The target is a LuxR family regulatory protein from Enterobacteriaceae.

Target sequence: MHKILLIDRCHYTRQGFKYWLSQNTAFSISETDNLLLAREKIIQWRPNLVIADFTSFASTLHNIQQLSSIYSACGASIRLMLLNSIRHEKIEEYCLAQGSRSLYSKSVPLAELYDTIQKQLSARPPFHPVRQYTSPLLTLREERILKLWTDEANNDFIATIMGISTKTVYTYKRNIRMKLGINNRYSLFIEQQH

Starting minibinder sequence: MEEEKFISEEELERRKKNFPSVIRKLEEKARELGLEGDASLQAKIDYAMIRAIEGDEEVFKENLRDYFGFDEKEVEEIAREAMRLVS

Backbone model:
């Protein structure tokens, strides 16, 4: 059983890939359009392969830093395969510097893409491009707050557990959104806790 | 739907120029810890400086401890200087 996580902001692309890949009963597919949730799924679900279009997040402040949190969560053991939907010089440069030789265009034929996925899943632990070391962007306190937040704790409970004011909880939540590239208040994790 | 407004990269770089002594201390500490090869280093400096620029002294101090491992004496000295420079 190979666990594959799809990260892409485009709903139709995600659903199309999910359906297509699910034809192979050896694959277990999860997907998200949210970098915060993607990071949590990488940590907790431990996929064998992450297939991501980071260019679909090109409008976020510090998008390179957002990428670094995903790379850090993957570490050395989780393979990352990148698909471009658009050109983005800074994202492409960062990925190449990380040694991401799995950088592909979404325009490649599906049969070729499928073969590449199979090769990624069957390869011995990487014959690896050298990756630049990438430390976590969230502080330990921010990690704790994020965990409580995703467990649907309200701000008053978070403030009590952390020993801080509710105003400070709002500041930390804003920091987390900034660091993970979540700038839309419609996002799954923002403003769900009224 | 209202989008969150964060400081722009251009504005951040401009504002950082008012904090040369603070940034030098962060870079110096990073060298002591061998962090020059860390792809997150510049982002960590930027996120800490955003807290200083926005006057969030308590969170700035937390970033100094967590990102850079400054001791409490260093944290207080650096935060005091940053708050002086923001005004």
């Amino acid at each position: 059983m190979h666990k594959i996580l799809l990260i892409d902001r485009c709903h139709y692309t995600r659903q199309g890939f999910k359906y297509w890949l699910s034809q192979n009963t050896a694959f277990s597919i999860s997907e998200t359009d949210n970098l915060l949730l993607a990071r949590e799924k990488i940590i907790q679900w431990r996929p064998n392969l992450v297939i991501a279009d980071f260019t679909s997040f090109a409008s976020t402040l510090h998008n390179i830093q957002q990428l670094s949190s995903i790379y850090s969560a993957c570490g050395a053991s989780i393979r990352l395969m990148l698909l471009n939907s658009i050109r983005h010089e800074k994202i492409e440069e960062y990925c190449l510097a990380q040694g991401s030789r799995s950088l592909y265009s979404k325009s490649v034929p599906l049969a070729e893409l499928y073969d590449t996925i199979q090769k990624q899943l069957s390869a011995r632990p990487p014959f690896h491009p050298v990756r630049q070391y990438t430390s976590p962007l969230l502080t330990l306190r921010e990690e704790r707050i994020l965990k409580l937040w995703t467990d649907e704790a309200n701000n008053d409970f978070i403030a009590t557990i952390m020993g801080i004011s509710t105003k400070t909880v709002y500041t930390y939540k804003r920091n987390i959104r900034m660091k993970l590239g979540i700038n839309n208040r419609y996002s799954l994790f923002i403003e769900q806790q009224h | 739907m209202e989008e969150e407004k964060f400081i722009s990269e251009e504005e951040l770089e401009r504002r950082k120029k008012n904090f040369p002594s603070v940034i030098r201390k962060l870079e110096e500490k990073a060298r002591e810890l061998g962090l020059e090869g860390d792809a997150s280093l510049q982002a960590k400096i930027d996120y800490a400086m955003i807290r200083a620029i926005e006057g969030d002294e308590e969170v700035f101090k937390e970033n100094l401890r967590d990102y850079f491992g400054f001791d409490e004496k260093e944290v207080e000295e650096i935060a005091r200087e940053a708050m002086r420079l923001v005004s």

All structures and binding outcomes described here are computed predictions, not measurements.

## Round 1: R51M

The predicted effect of R51M is favorable for binding. In binder helix 3, arginine packs against and hydrogen-bonds to target N175. Methionine keeps only the packing, while binder E58 gains a hydrogen bond to target T168. An uncharged side chain may better suit this basic stretch of the target. R51M is carried forward.

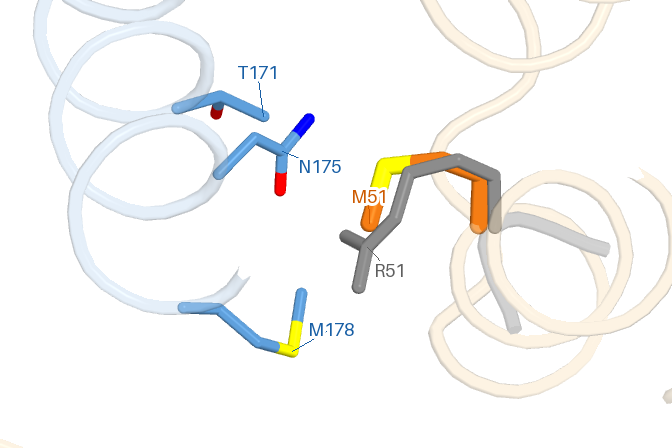
R51M near target T171, N175 and M178, with the old side chain gray, the new one orange and target residues blue. In every panel, a dashed line is a polar contact in that particular model; the text counts only contacts that most of the models share.

## Round 2: F6Y and E62P

With F6Y and E62P, the complex is expected to form far less readily, and both are discarded. Binder loop residue F6 rests against target R174, R177 and M178, and binder E62, in helix 4, forms a salt bridge with target R141. The variant cannot be placed reliably. Proline removes the charge and may distort the helix, but its effect cannot be separated from the tyrosine's.

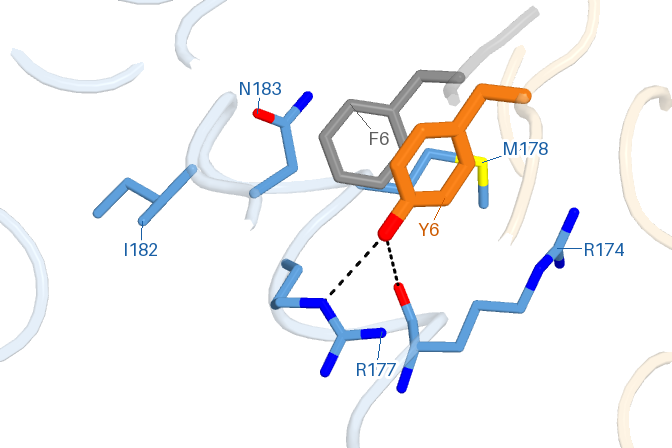
F6Y with target R174, R177 and M178.

## Round 3: G37W and S40N

The G37W, S40N variant is modelled as a severely compromised binder and is dropped. Binder loop residue G37 grazes target Q132 and Y133, while S40, in binder helix 3, hydrogen-bonds to target S68 and the S135 backbone. No dependable pose emerges for the variant. Larger residues may crowd this close approach to the target loop.

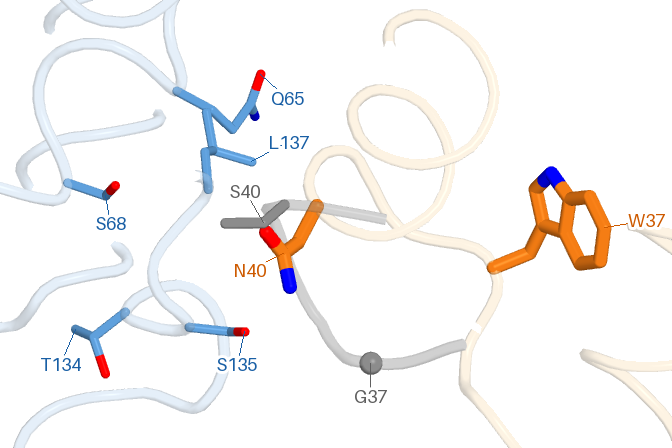
G37W and S40N with target S68, T134 and S135.

## Round 4: A39E and Y47V

The computed effect of A39E with Y47V is strongly unfavorable for binding, so neither is kept. Binder loop residue A39 contacts target Q132 and T134 and pairs with the Y133 backbone. Binder Y47, in helix 3, lies against target Q65, L137, M178 and K179. The new contacts are uncertain, but valine is probably too short to span that surface, and glutamate may fit poorly against the loop.

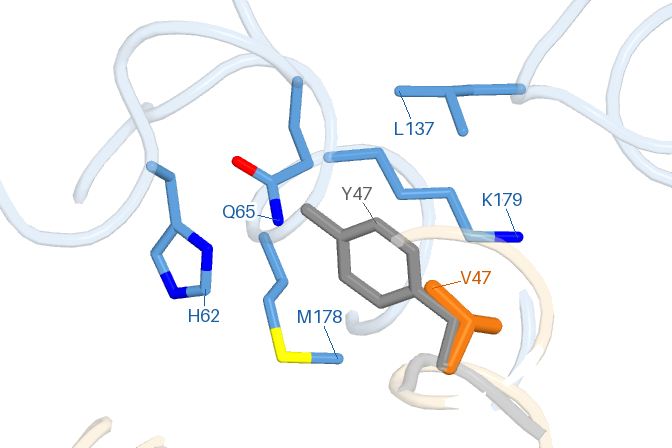
Y47V, overlaid on the earlier design's pose, with target Q65, L137, M178 and K179.

## Round 5: F6W and N63Y

If the binder takes F6W and N63Y, the complex is predicted to form far more readily. In binder helix 4, N63 only brushes target T139, whereas tyrosine packs against target T139 and E142 and hydrogen-bonds to E142, N175 and K179. Binder W6 keeps contact with target R174 and M178 but not R177. The pose shifts, and binder I50 leaves target M178.

The tyrosine's reach into a polar cluster plausibly contributes, although neither substitution is tested alone. Both join R51M in the best design so far.

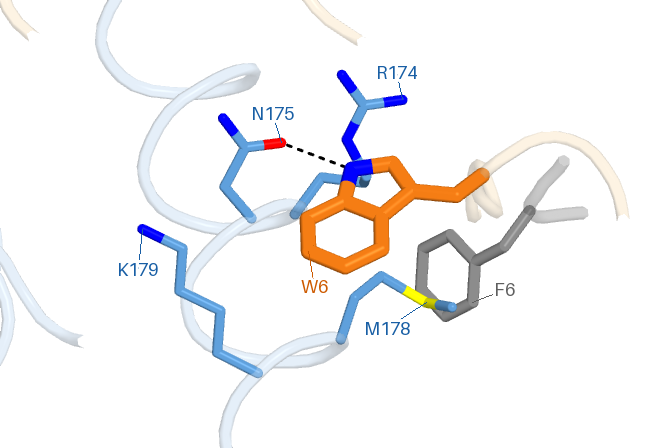
F6W with target R174, N175, M178 and K179, the old binder overlaid on the new pose.

## Round 6: V59A and E62K

The V59A, E62K variant is predicted to be a much poorer binder and is set aside. In binder helix 4, V59 sits against target T171 and Y172, and E62 against target R141. The variant has no trustworthy pose. Alanine offers less nonpolar surface, and lysine would bring like charge toward the arginine, so either could be responsible.

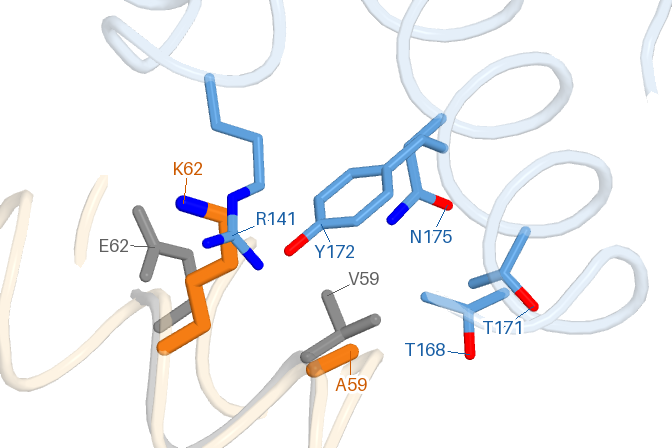
V59A and E62K, overlaid on the earlier design's pose, with target R141, T171 and Y172.

## Round 7: W6F and Y63R

The modelled effect of W6F with Y63R is strongly unfavorable for binding, and neither is retained. Beforehand, binder W6 contacts target R174 and M178, and binder Y63 bonds to target E142, N175 and K179. Afterward, the binder's placement is uncertain. Because W6F restores the original residue, this variant differs from the round 1 design only at position 63. That implicates arginine, which lacks an aromatic ring and may be repelled by target K179.

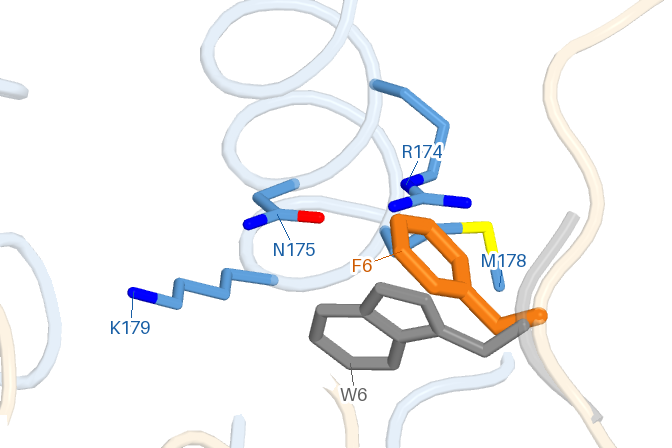
W6F, overlaid on the earlier design's pose, with target R174, N175, M178 and K179.

## Round 8: M51T and D66M

With M51T and D66M, the complex is expected to form much less readily, and the pair is dropped. Threonine at binder position 51 scarcely reaches target N175, against which methionine packs. In binder helix 4, M66 still contacts target T139 but loses aspartate's hydrogen bond to the target L140 backbone. The pose shifts, bringing binder M1, A39 and D46 against target N184, Y94 and L61, respectively. These additions apparently fail to offset the losses.

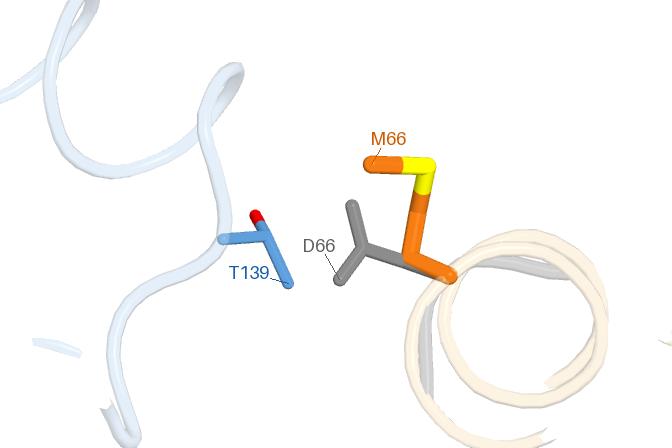
D66M with target T139, the old binder overlaid on the new pose.

## Round 9: D56H and V59W

The D56H, V59W variant is computed to be a greatly weakened binder and is not kept. Binder loop residue D56 hydrogen-bonds to target T171, beside the contact of binder V59 with target T171 and Y172. No reliable complex is obtained. Tryptophan may be too bulky here, and histidine may not reproduce the aspartate's bond.

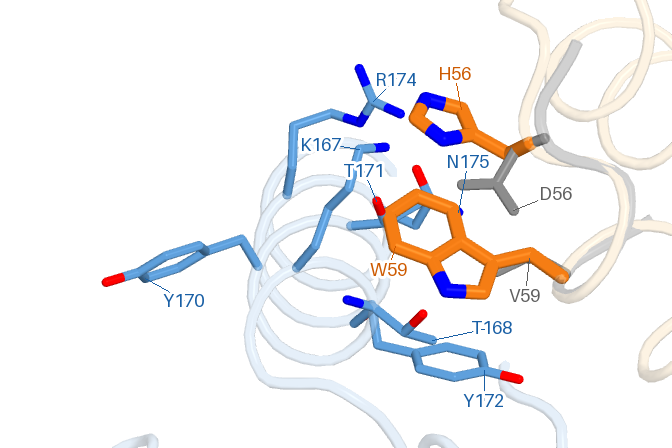
D56H and V59W, overlaid on the earlier design's pose, with target T168, T171 and Y172.

## Round 10: Y47F

The predicted effect of Y47F is unfavorable for binding, so tyrosine stays. In the best design so far, binder Y47 packs against target L137, K179 and Y186 and hydrogen-bonds to N184. Phenylalanine retains only the K179 contact, and binder D66 loses its bond to the target L140 backbone. Since only a hydroxyl is removed, that group probably helps seat the ring.

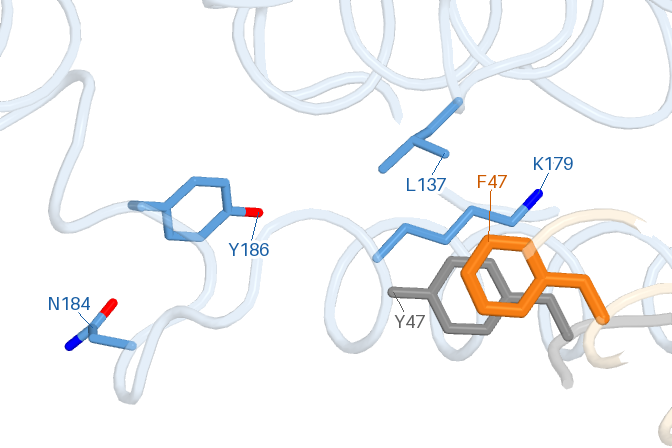
Y47F with target L137, K179, N184 and Y186.

## Round 11: E54Y

If the binder carries E54Y, the complex is predicted to form less readily. In binder helix 3, a salt bridge to target R174 gives way to packing against the same residue. Binder E62 gains packing and a hydrogen bond with target T139, but the lost charge pairing appears to matter more. Glutamate is retained.

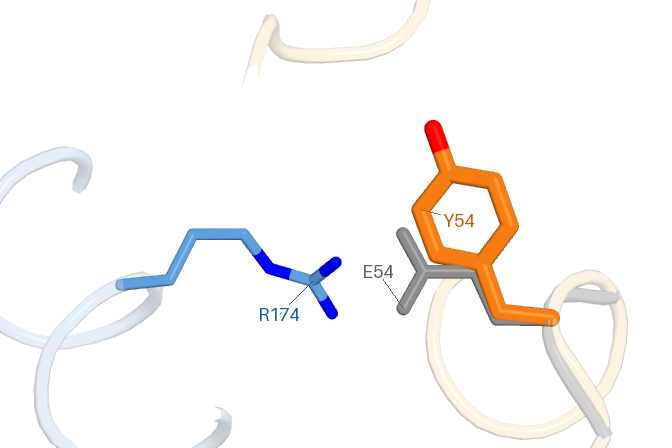
E54Y with target R174, the old binder overlaid on the new pose.

## Round 12: E4M and A39T

The E4M, A39T variant is modelled as an improved binder. Binder loop residue E4 only skims target R174 and M178, whereas methionine packs against R174, a contact that binder W6 gives up. Binder T39 preserves alanine's backbone pairing with target Y133, adds hydrogen bonds to that backbone and to target T134, and rests against target Q132. Binder E62 also gains packing with target T139 and hydrogen bonds to T139 and Y172.

A small hydroxyl-bearing residue seems well suited to the target's polar loop, though the gain cannot be assigned to either substitution. Both are carried forward.

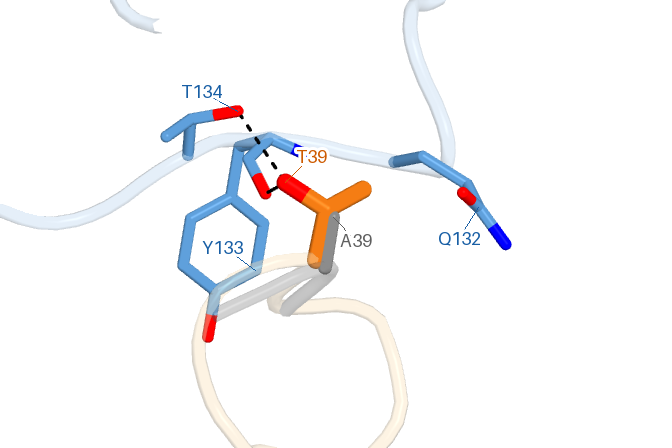
A39T with target Q132, Y133 and T134, the old binder overlaid on the new pose.

## Round 13: E62K and Y67V

The computed effect of E62K with Y67V is strongly unfavorable for binding, and both are discarded. Binder E62 engages target T139, R141 and Y172. Binder Y67, also in helix 4, packs against target L137 and T139 and hydrogen-bonds to the L137 backbone and K179. The variant's pose is unresolved. Charge reversal near target R141 and loss of the tyrosine's ring and hydroxyl are both plausible causes.

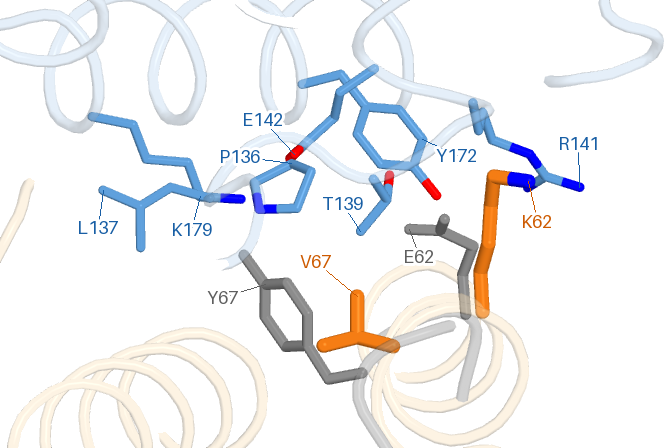
E62K and Y67V, overlaid on the earlier design's pose, with target L137, T139, R141, Y172 and K179.

## Round 14: K5Q

With K5Q, the complex is expected to form less readily, so lysine stays. Binder loop residue K5 makes only marginal contact with target R174, whereas glutamine hydrogen-bonds to target H62 and packs against H62 and M178. Binder W6 regains target R174, and binder T39 engages target Q98. These added contacts do not explain the decline.

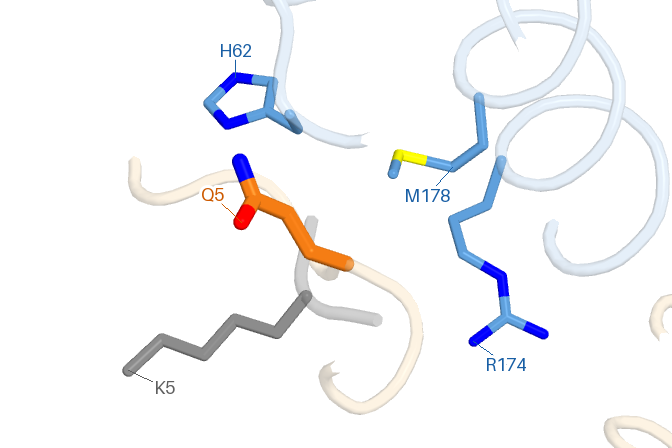
K5Q with target H62, R174 and M178, the old binder overlaid on the new pose.

## Round 15: M4I and D38E

The M4I, D38E variant is predicted to be a compromised binder and is not kept. Isoleucine extends binder position 4 from target R174 to R177, M178 and N183 as well, and binder W6 regains target R174. At binder loop position 38, glutamate keeps aspartate's hydrogen bonds to target S135 but loses its packing against Y133 and S135. Binder G37 loses its backbone bond to target Y133, and binder T39 its contacts with target Q132 and T134. The longer acid may unsettle the loop pairing, although it is not tested alone.

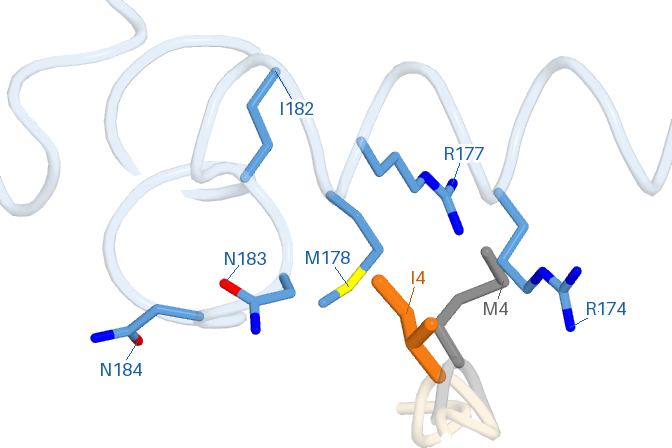
M4I with target R174, R177, M178 and N183.

## Final design

The overall best design comes from round 12. It carries E4M, F6W, A39T, R51M and N63Y, has a confidently modelled interface and is predicted to bind far better than the starting design.

Final sequence: MEEMKWISEEELERRKKNFPSVIRKLEEKARELGLEGDTSLQAKIDYAMIMAIEGDEEVFKEYLRDYFGFDEKEVEEIAREAMRLVS

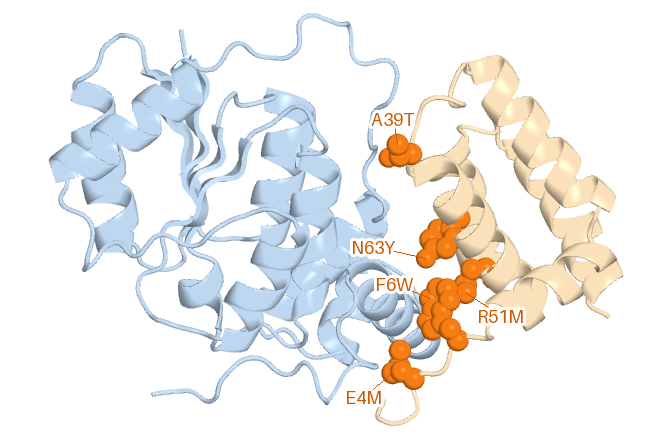
The final complex, with the target pale blue, the binder pale orange and side chains that differ from the start as orange spheres.

The predictions favor tyrosines at binder positions 47, 63 and 67, which gather around target K179 and together supply packing and hydrogen bonds. They favor acids at binder positions 54 and 62, facing target R174 and R141, and aspartates at 56 and 66, bonding to target T171 and the L140 backbone. Nonpolar binder residues M4, W6 and V59 cover the target helix from T171 to M178, and methionine is preferred to arginine at binder position 51. Compact residues at binder positions 37 to 40 pair with the target loop from Q132 to S135.

The predictions disfavor removing the binder's Y47 hydroxyl, trading its E54 salt bridge for aromatic packing, and replacing its K5 with glutamine. Paired substitutions argue, less conclusively, against positive charge at binder positions 62 and 63, proline in helix 4, shrinking or greatly enlarging V59, and larger residues at 37, 38 and 40. Additional contacts alone do not ensure better predicted binding, and the favored designs keep the loop pairing and charge complementarity intact.